The target was an RNA polymerase sigma-70 domain-containing protein from Pseudomonadota.

Target sequence: MREDSTRRLQLALEGLDERSRDILQRRWLADSKETLHDLADVYGVSAERIRQLEKNAMKKLRQKMGEPMVA

Starting nanobody, numbered sequentially along the chain: EVQLLESGGGLVQPGGSLRLSCAASGFTFSDYNMSWVRQAPGKGPEWVSGIHYFFLTTYYADSVKGRFTISRDNSKNTLYLQMNSLRAEDTAVYYCARDDPDYDPGYFDYRGQGTLVTVSS

Co-folded model of the target and the binder:
Amino acid sequence: MREDSTRRLQLALEGLDERSRDILQRRWLADSKETLHDLADVYGVSAERIRQLEKNAMKKLRQKMGEPMVA
Amino acid sequence: EVQLLESGGGLVQPGGSLRLSCAASGFTFSDYNMSWVRQAPGKGPEWVSGIHYFFLTTYYADSVKGRFTISRDNSKNTLYLQMNSLRAEDTAVYYCARDDPDYDPGYFDYRGQGTLVTVSS
């Protein structure tokens, strides 16, 4: 069951621009999840800017997938 | 109007298990990260575990990794915490907390009244 959701997620992530995909992967999907401040340091922007970029990336991802992961 | 109601607490022996539940209402449960926070007698609150609203990825404080499992059932608006291998130091009031999905885990804006877990011989 989770393999179907995982494949849907991979396809949706591939449909995002590189920055959006990187933010979501590093913040929530990687083994060592990064904070807003961690990414702010990486991208040389404010933590608030990372928060907004993530919010927009989630909006795009949700539109692409239509529904969240299945637990 | 946001309501979070914890249940499942009680008295258990060391090494035992308990499953906590949290019934959520007054908001769209499936749009929020959720956390468990505990407060031992005479101590400050301690974040225990969290779960992402969309990816369902889970997070744990080092003190509970490998022993506790957080889960959610969005169809029932319910958050769970399975606690295994309980120790005396796990004795606390456990609170269900709604996290802001735009921030890091543990930045909650609402919590319930809590359920007491006592681990004692």

All structures here were modeled, so every effect on binding is a prediction rather than a measurement.

The first design was His52Ala/Tyr53Asp/Asp104Gln. In the binder's CDR2, His52 had rested on target Trp28, and Tyr53 had grazed target Met58, Arg62 and Pro68. In CDR3, Asp104 had formed a salt bridge with target Arg27, touched Thr35 and hydrogen-bonded to the Leu36 backbone. The design ranked far worse than the starting nanobody, which remained the incumbent. No reliable pose emerged, and the loss could not be assigned to any one mutation.

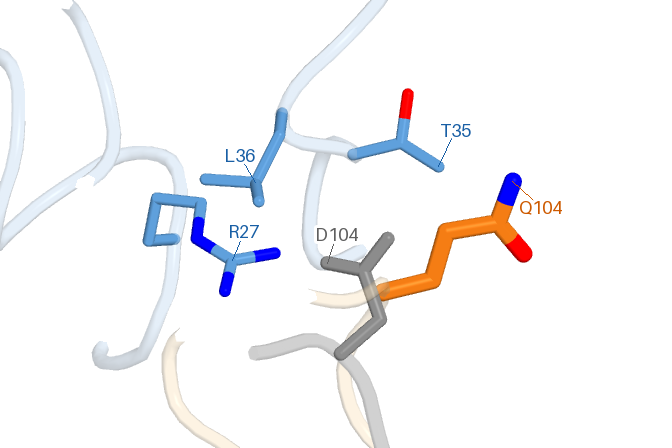
Asp104Gln beside target Arg27, Thr35 and Leu36, with the old side chain gray, the new one orange and target residues blue. Dashes in these pictures mark polar contacts in a single prediction; the description keeps to bonds found in a majority of the models.

Asp102Glu lengthened a CDR3 side chain that had packed against target Arg51 and formed salt bridges with Arg51 and Lys55. Computed binding went up, and this design became the incumbent. Glu102 kept both salt bridges and added packing against Lys55. The extra methylene probably let the acid lie more comfortably along this basic patch.

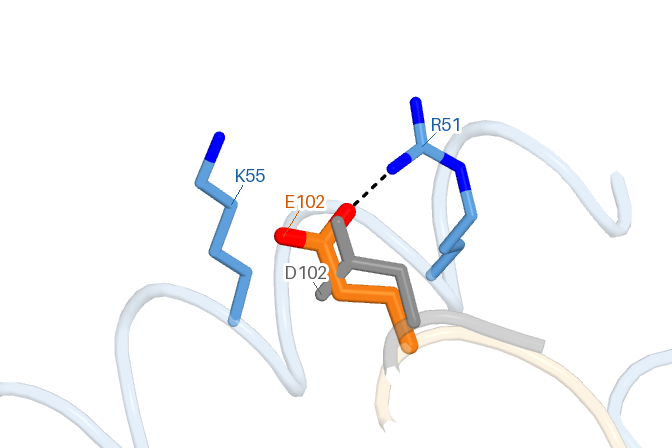
Asp102Glu with target Arg51 and Lys55.

Phe55Tyr added a hydroxyl to a CDR2 ring nestled among target Leu9, Trp28, Leu29, Met58 and Leu61. It ranked far lower than the incumbent. Tyr55 lost the Met58 contact. The binder also lost hydrogen bonds from Tyr53 to target Arg62 and from Thr57 to the Trp28 backbone, plus Phe54's packing on target Glu67, although Asp31 gained a salt bridge to Arg62. The hydrophobic pocket likely accommodated a polar hydroxyl poorly.

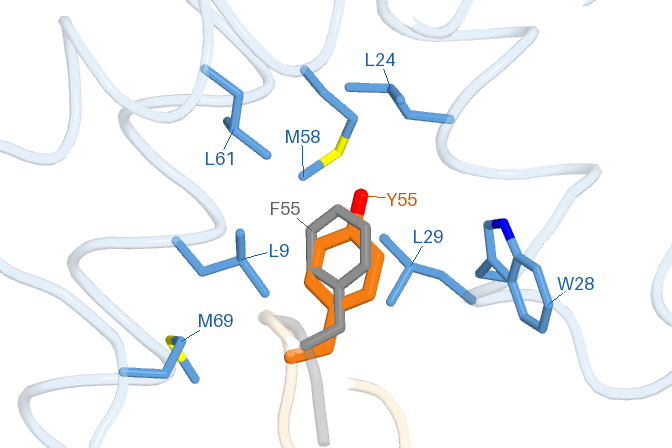
Phe55Tyr among target Leu9, Leu24, Trp28, Leu29, Met58 and Leu61.

Asp104Tyr put an aromatic ring in place of the CDR3 acid that engaged target Arg27, Thr35 and the Leu36 backbone. Computed binding went down sharply, and the binder could not be placed with confidence. A bulky, neutral ring presumably could not replace a carboxylate that both paired with arginine and accepted a backbone hydrogen bond.

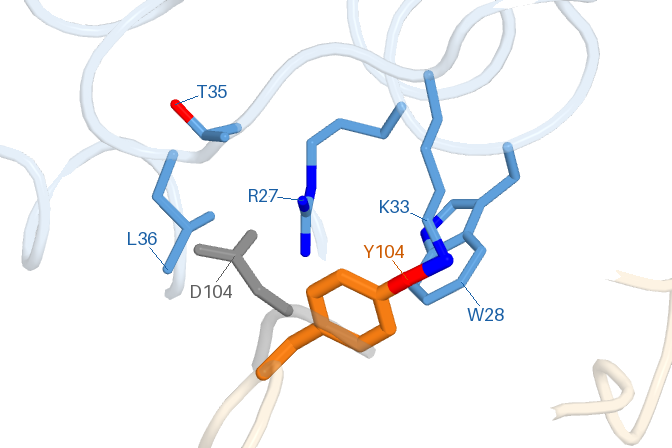
Asp104Tyr near target Arg27, Trp28, Lys33, Thr35 and Leu36.

Tyr103Arg/Pro105Arg changed both neighbors of that acid. Tyr103 had lain against target Arg51 and hydrogen-bonded through its backbone to Arg27, while Pro105 had rested on target Trp28. The pair ranked higher and was carried forward. Arg103 kept the tyrosine's contacts despite the like charge of Arg51, and Arg105 stayed on Trp28 while adding a hydrogen bond to the Arg27 backbone. Binder Tyr59 traded packing on target Lys33 for a bond to the Trp28 backbone, and binder Lys65 came near that same lysine. The new hydrogen bonds may have outweighed the repulsion, though neither mutation was tested alone.

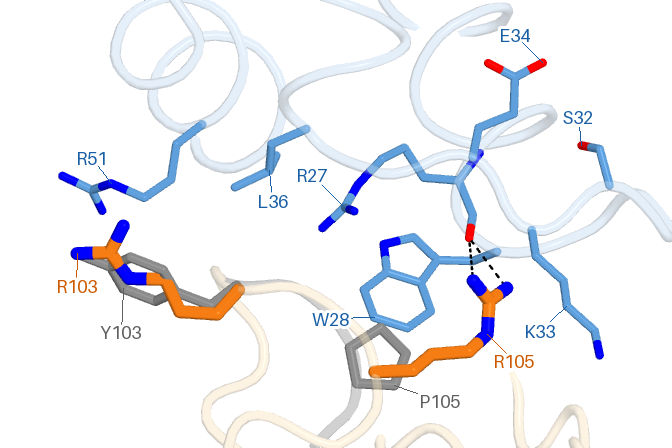
Tyr103Arg/Pro105Arg with target residues including Arg27, Trp28, Lys33 and Arg51.

His52Phe/Glu102Asp/Arg105Pro combined a CDR2 mutation with two reversions. His52 and Arg105 had both touched target Trp28, Arg105 had bonded to the Arg27 backbone, and Glu102 had paired with target Arg51 and Lys55. This design ranked far worse. Without a dependable pose, the three effects could not be separated.

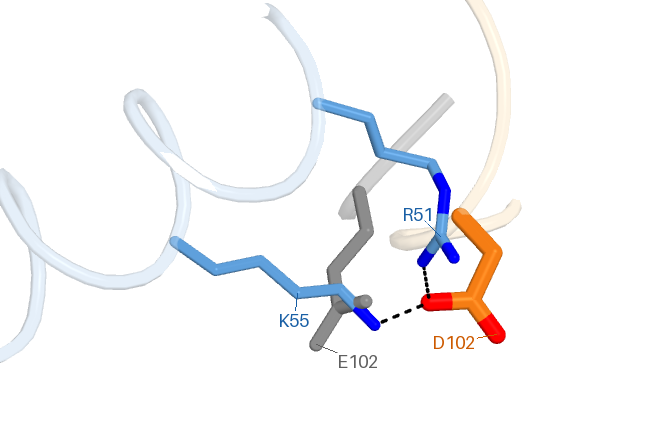
Glu102Asp beside target Arg51 and Lys55.

Glu102Asp was then made alone, shortening the acid that packed and paired with target Arg51 and Lys55. Computed binding went down. Asp102 held on to Arg51 but lost Lys55, again suggesting that glutamate's length suited this position.

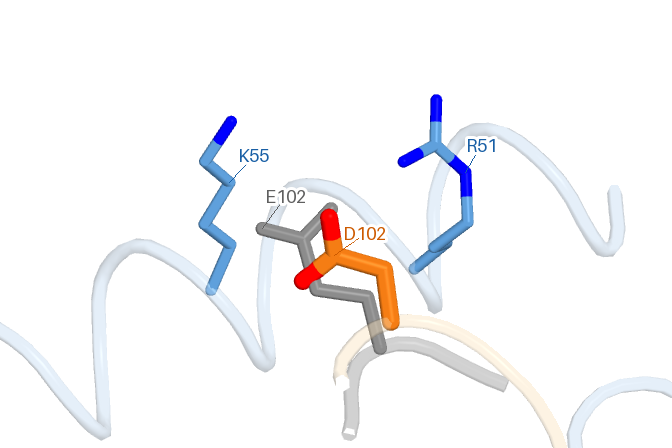
The single Glu102Asp mutation with target Arg51 and Lys55.

Asp31Thr/Asn33Asp/Phe108Val altered three binder residues with little direct involvement. Asp31 in CDR1 and Phe108 in CDR3 had made no lasting contact, and Asn33 in CDR1 had only brushed target Trp28. The design ranked better and became the incumbent. Thr31 grazed target Arg62, Asp33 still brushed Trp28, and Val108 had no consistent partner. Elsewhere, binder His52, Tyr53 and Phe55 gained packing on target Met58, Arg62 and Leu24, respectively, and binder Lys65 no longer sat near target Lys33. Tyr59 lost its bond to the Trp28 backbone, and Glu102 its packing on target Lys55. The benefit may have come indirectly, through better seating of CDR2.

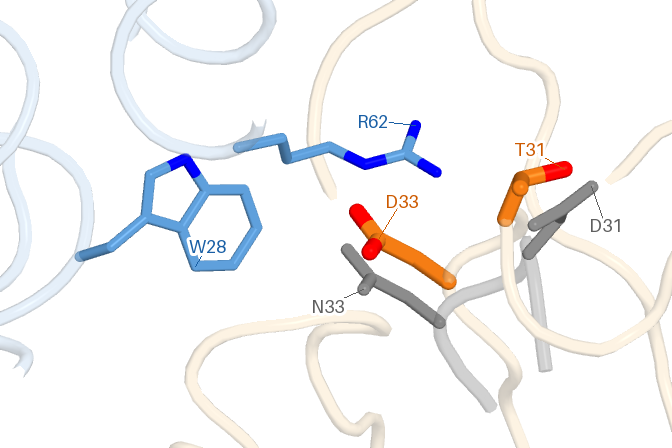
Asn33Asp and Asp31Thr with target Trp28 and Arg62.

Asp33Asn/Glu102Asp restored two starting residues, where Asp33 had skimmed target Trp28 and Glu102 had packed against target Arg51. It ranked lower. Asn33 made the same faint contact, while Asp102 touched target Arg51 and Lys55 and formed a salt bridge with Arg51. Binder Tyr53, Tyr59 and Arg103 gained hydrogen bonds, but Phe55 lost target Leu24 and Pro101 lost its backbone bond to Arg51. These mixed changes did not clearly explain the result.

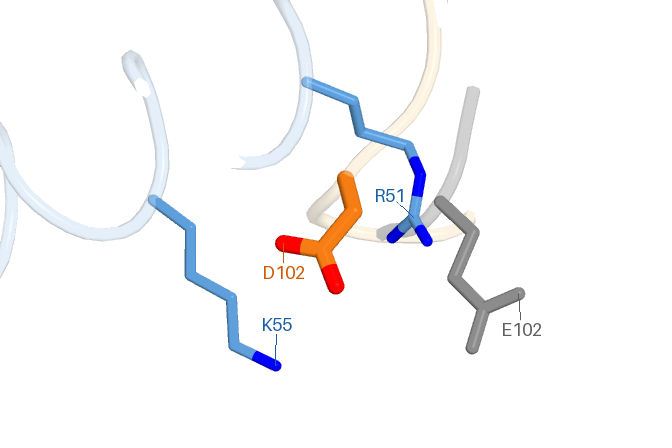
Glu102Asp with target Arg51 and Lys55, the old binder laid onto the new pose.

His52Phe replaced the CDR2 imidazole lying against target Trp28 and Met58. Computed binding went down steeply, leaving no trustworthy pose. This mutation was therefore damaging by itself, perhaps because the site needed histidine's smaller ring or its polar nitrogens.

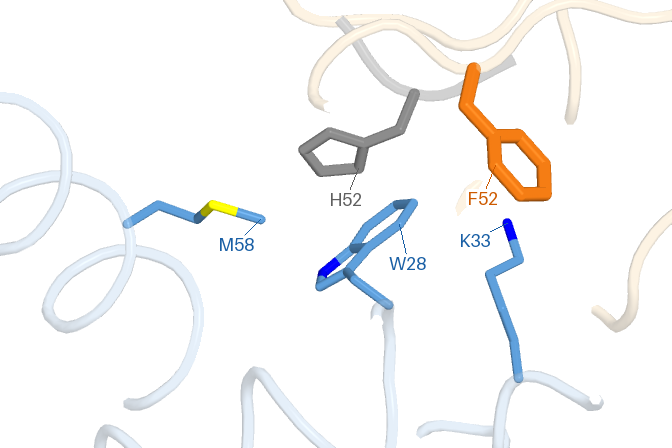
His52Phe near target Trp28, Lys33 and Met58.

His52Tyr/Asp104Tyr/Arg105Glu came next. His52 had touched target Trp28 and Met58, and Asp104 had held target Arg27, Thr35 and Leu36. Arg105 had packed on target Trp28 and Lys33 and bonded to the backbones of Arg27, Lys33 and Glu34. The combination ranked far lower and gave no convincing pose. Asp104Tyr had already been costly alone, and glutamate presumably could not donate the hydrogen bonds that Arg105 had supplied.

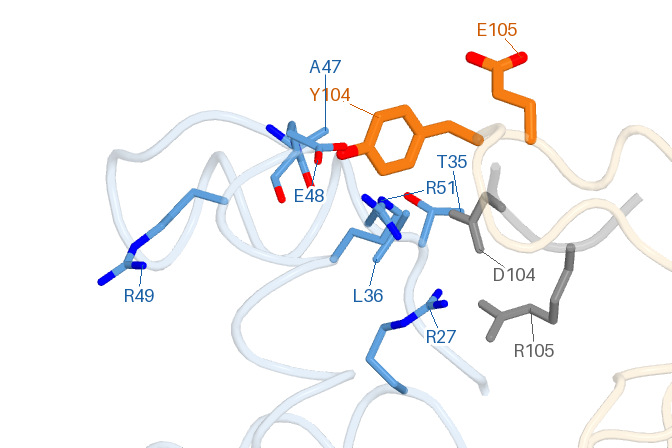
Arg105Glu and Asp104Tyr near target Arg27, Thr35, Leu36 and Arg51, the variant laid onto the earlier design's pose.

Phe55Tyr was repeated on the newer incumbent, whose ring contacted target Leu24 as well as Leu9, Trp28, Leu29, Met58 and Leu61. It ranked far worse, this time without a reliable pose. The same result in two backgrounds supported the inference that this pocket disfavored the hydroxyl.

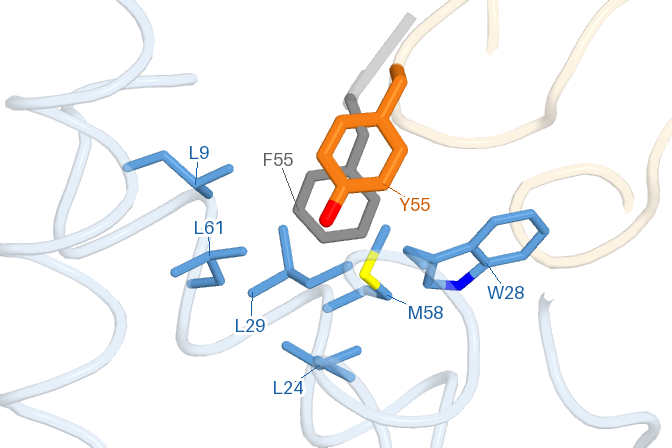
Phe55Tyr with target Leu9, Leu24, Trp28, Leu29, Met58 and Leu61.

His52Thr/Tyr59Leu/Arg105Val changed three binder residues that all leaned on target Trp28, with His52 also reaching Met58 and Arg105 bonding to the target backbone. Computed binding went far down, and the complex could not be modeled confidently. The smaller side chains may have uncovered the tryptophan, and valine offered no side-chain hydrogen bonds, but their separate costs were unknown.

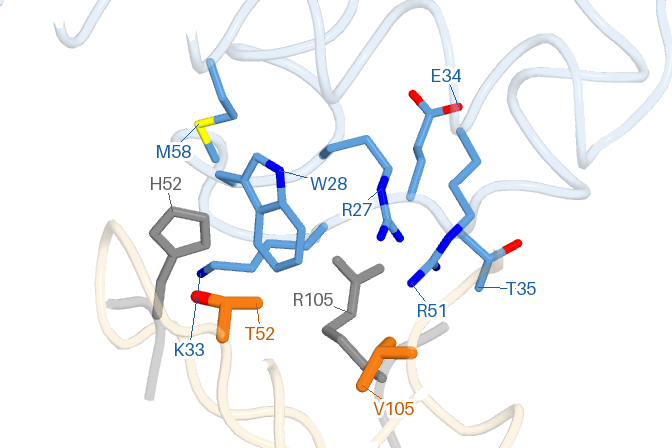
Arg105Val and His52Thr with target residues including Arg27, Trp28, Lys33, Glu34 and Met58.

Asp33Tyr/His52Phe placed two larger aromatics near target Trp28, which Asp33 had grazed and His52 had contacted along with Met58. The design ranked far lower, with no settled pose. His52Phe alone could have accounted for that, and the added tyrosine did not rescue it.

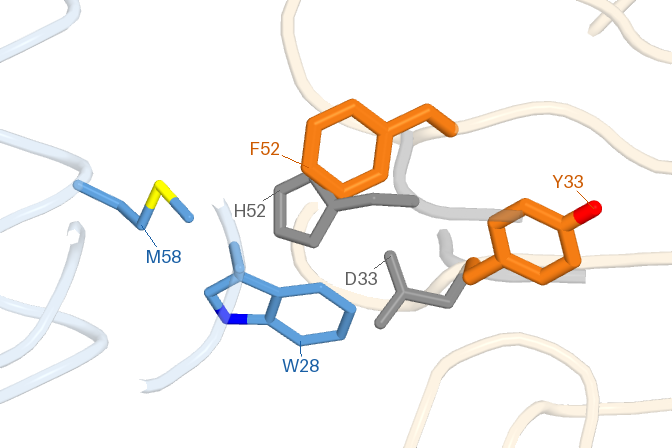
His52Phe and Asp33Tyr beside target Trp28 and Met58.

Pro101Arg/Asp104Glu changed CDR3 where the Pro101 backbone had bonded to target Arg51 and Asp104 had engaged target Arg27, Thr35 and Leu36. Computed binding was essentially unchanged, and the incumbent stayed. Arg101 made only glancing contact with Arg51, while Glu104 preserved the salt bridge, the packing and the bond to the Leu36 backbone. Charge seemed to matter more than length at position 104, although the two mutations could have offset each other.

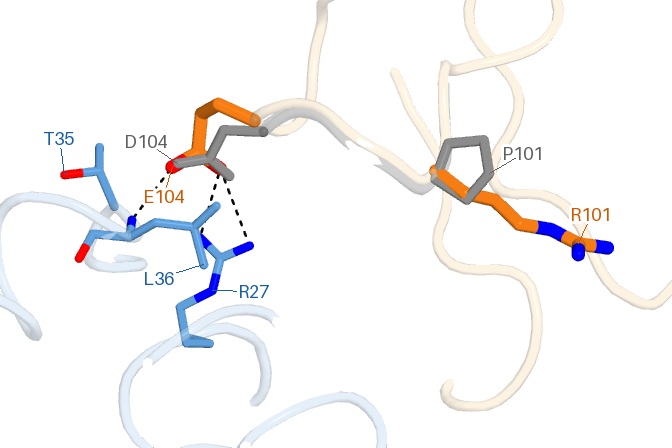
Asp104Glu and Pro101Arg with target Arg27, Thr35 and Leu36.

His52Phe/Asp104Gln replaced the histidine on target Trp28 and Met58 and neutralized the acid paired with target Arg27. It ranked far worse and yielded no credible pose. Losing the salt bridge may have contributed, but His52Phe had caused a large drop on its own.

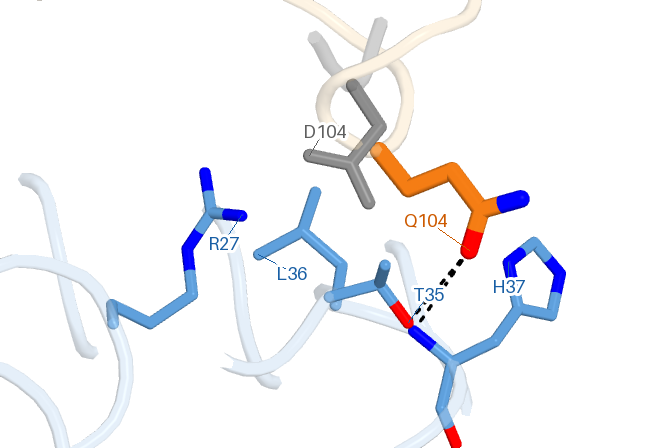
Asp104Gln near target Arg27, Thr35, Leu36 and His37.

Phe55Trp/Glu102Asn/Arg105Trp altered the ring in the target's hydrophobic pocket, the acid against target Arg51, and the arginine bonded to the target backbone at Arg27, Lys33 and Glu34. Computed binding went down heavily, and the pose was uncertain. Tryptophan may have crowded the pocket or failed to replace the arginine's bonds, but no mutation was isolated.

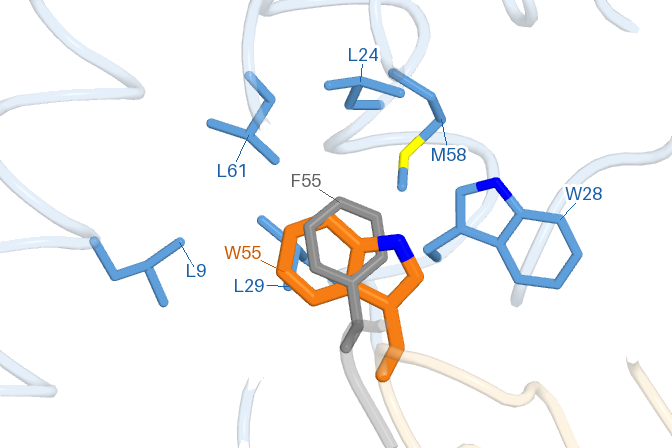
Phe55Trp among target Leu9, Leu24, Trp28, Leu29, Met58 and Leu61.

The best design overall carried Asp31Thr/Asn33Asp/Asp102Glu/Tyr103Arg/Pro105Arg/Phe108Val. It ranked far better than the starting nanobody, and its interface was predicted with confidence.

Final sequence: EVQLLESGGGLVQPGGSLRLSCAASGFTFSTYDMSWVRQAPGKGPEWVSGIHYFFLTTYYADSVKGRFTISRDNSKNTLYLQMNSLRAEDTAVYYCARDDPERDRGYVDYRGQGTLVTVSS

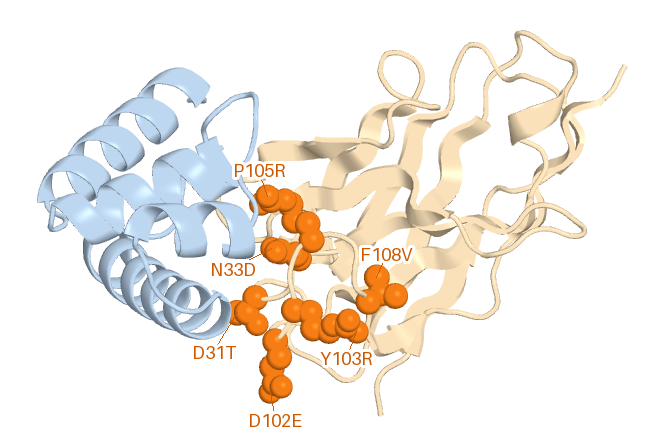
The whole final complex, with the target pale blue, the binder pale orange and side chains that differ from the start as orange spheres.

The predictions favored a binder that brought aromatic CDR2 residues to the target's hydrophobic helices. Phe55 filled the pocket of target Leu9, Leu24, Trp28, Leu29, Met58 and Leu61, while Tyr53 and Phe54 covered the surface around target Met58 and Arg62. His52 and Tyr59 packed on target Trp28, whose backbone was bonded by Thr57.

In CDR3, they favored an acid at 104 for target Arg27 and the Leu36 backbone, and glutamate over aspartate at 102 beside target Arg51. Arginine at 105, introduced together with Arg103, supplied hydrogen bonds to the target backbone. Binder Thr31, Asp33 and Val108 were favored as a group, without individual credit. The clearest changes to avoid were tyrosine at 55 or 104 and phenylalanine at 52, and every design that replaced His52 or removed the charge at 104 ranked far lower.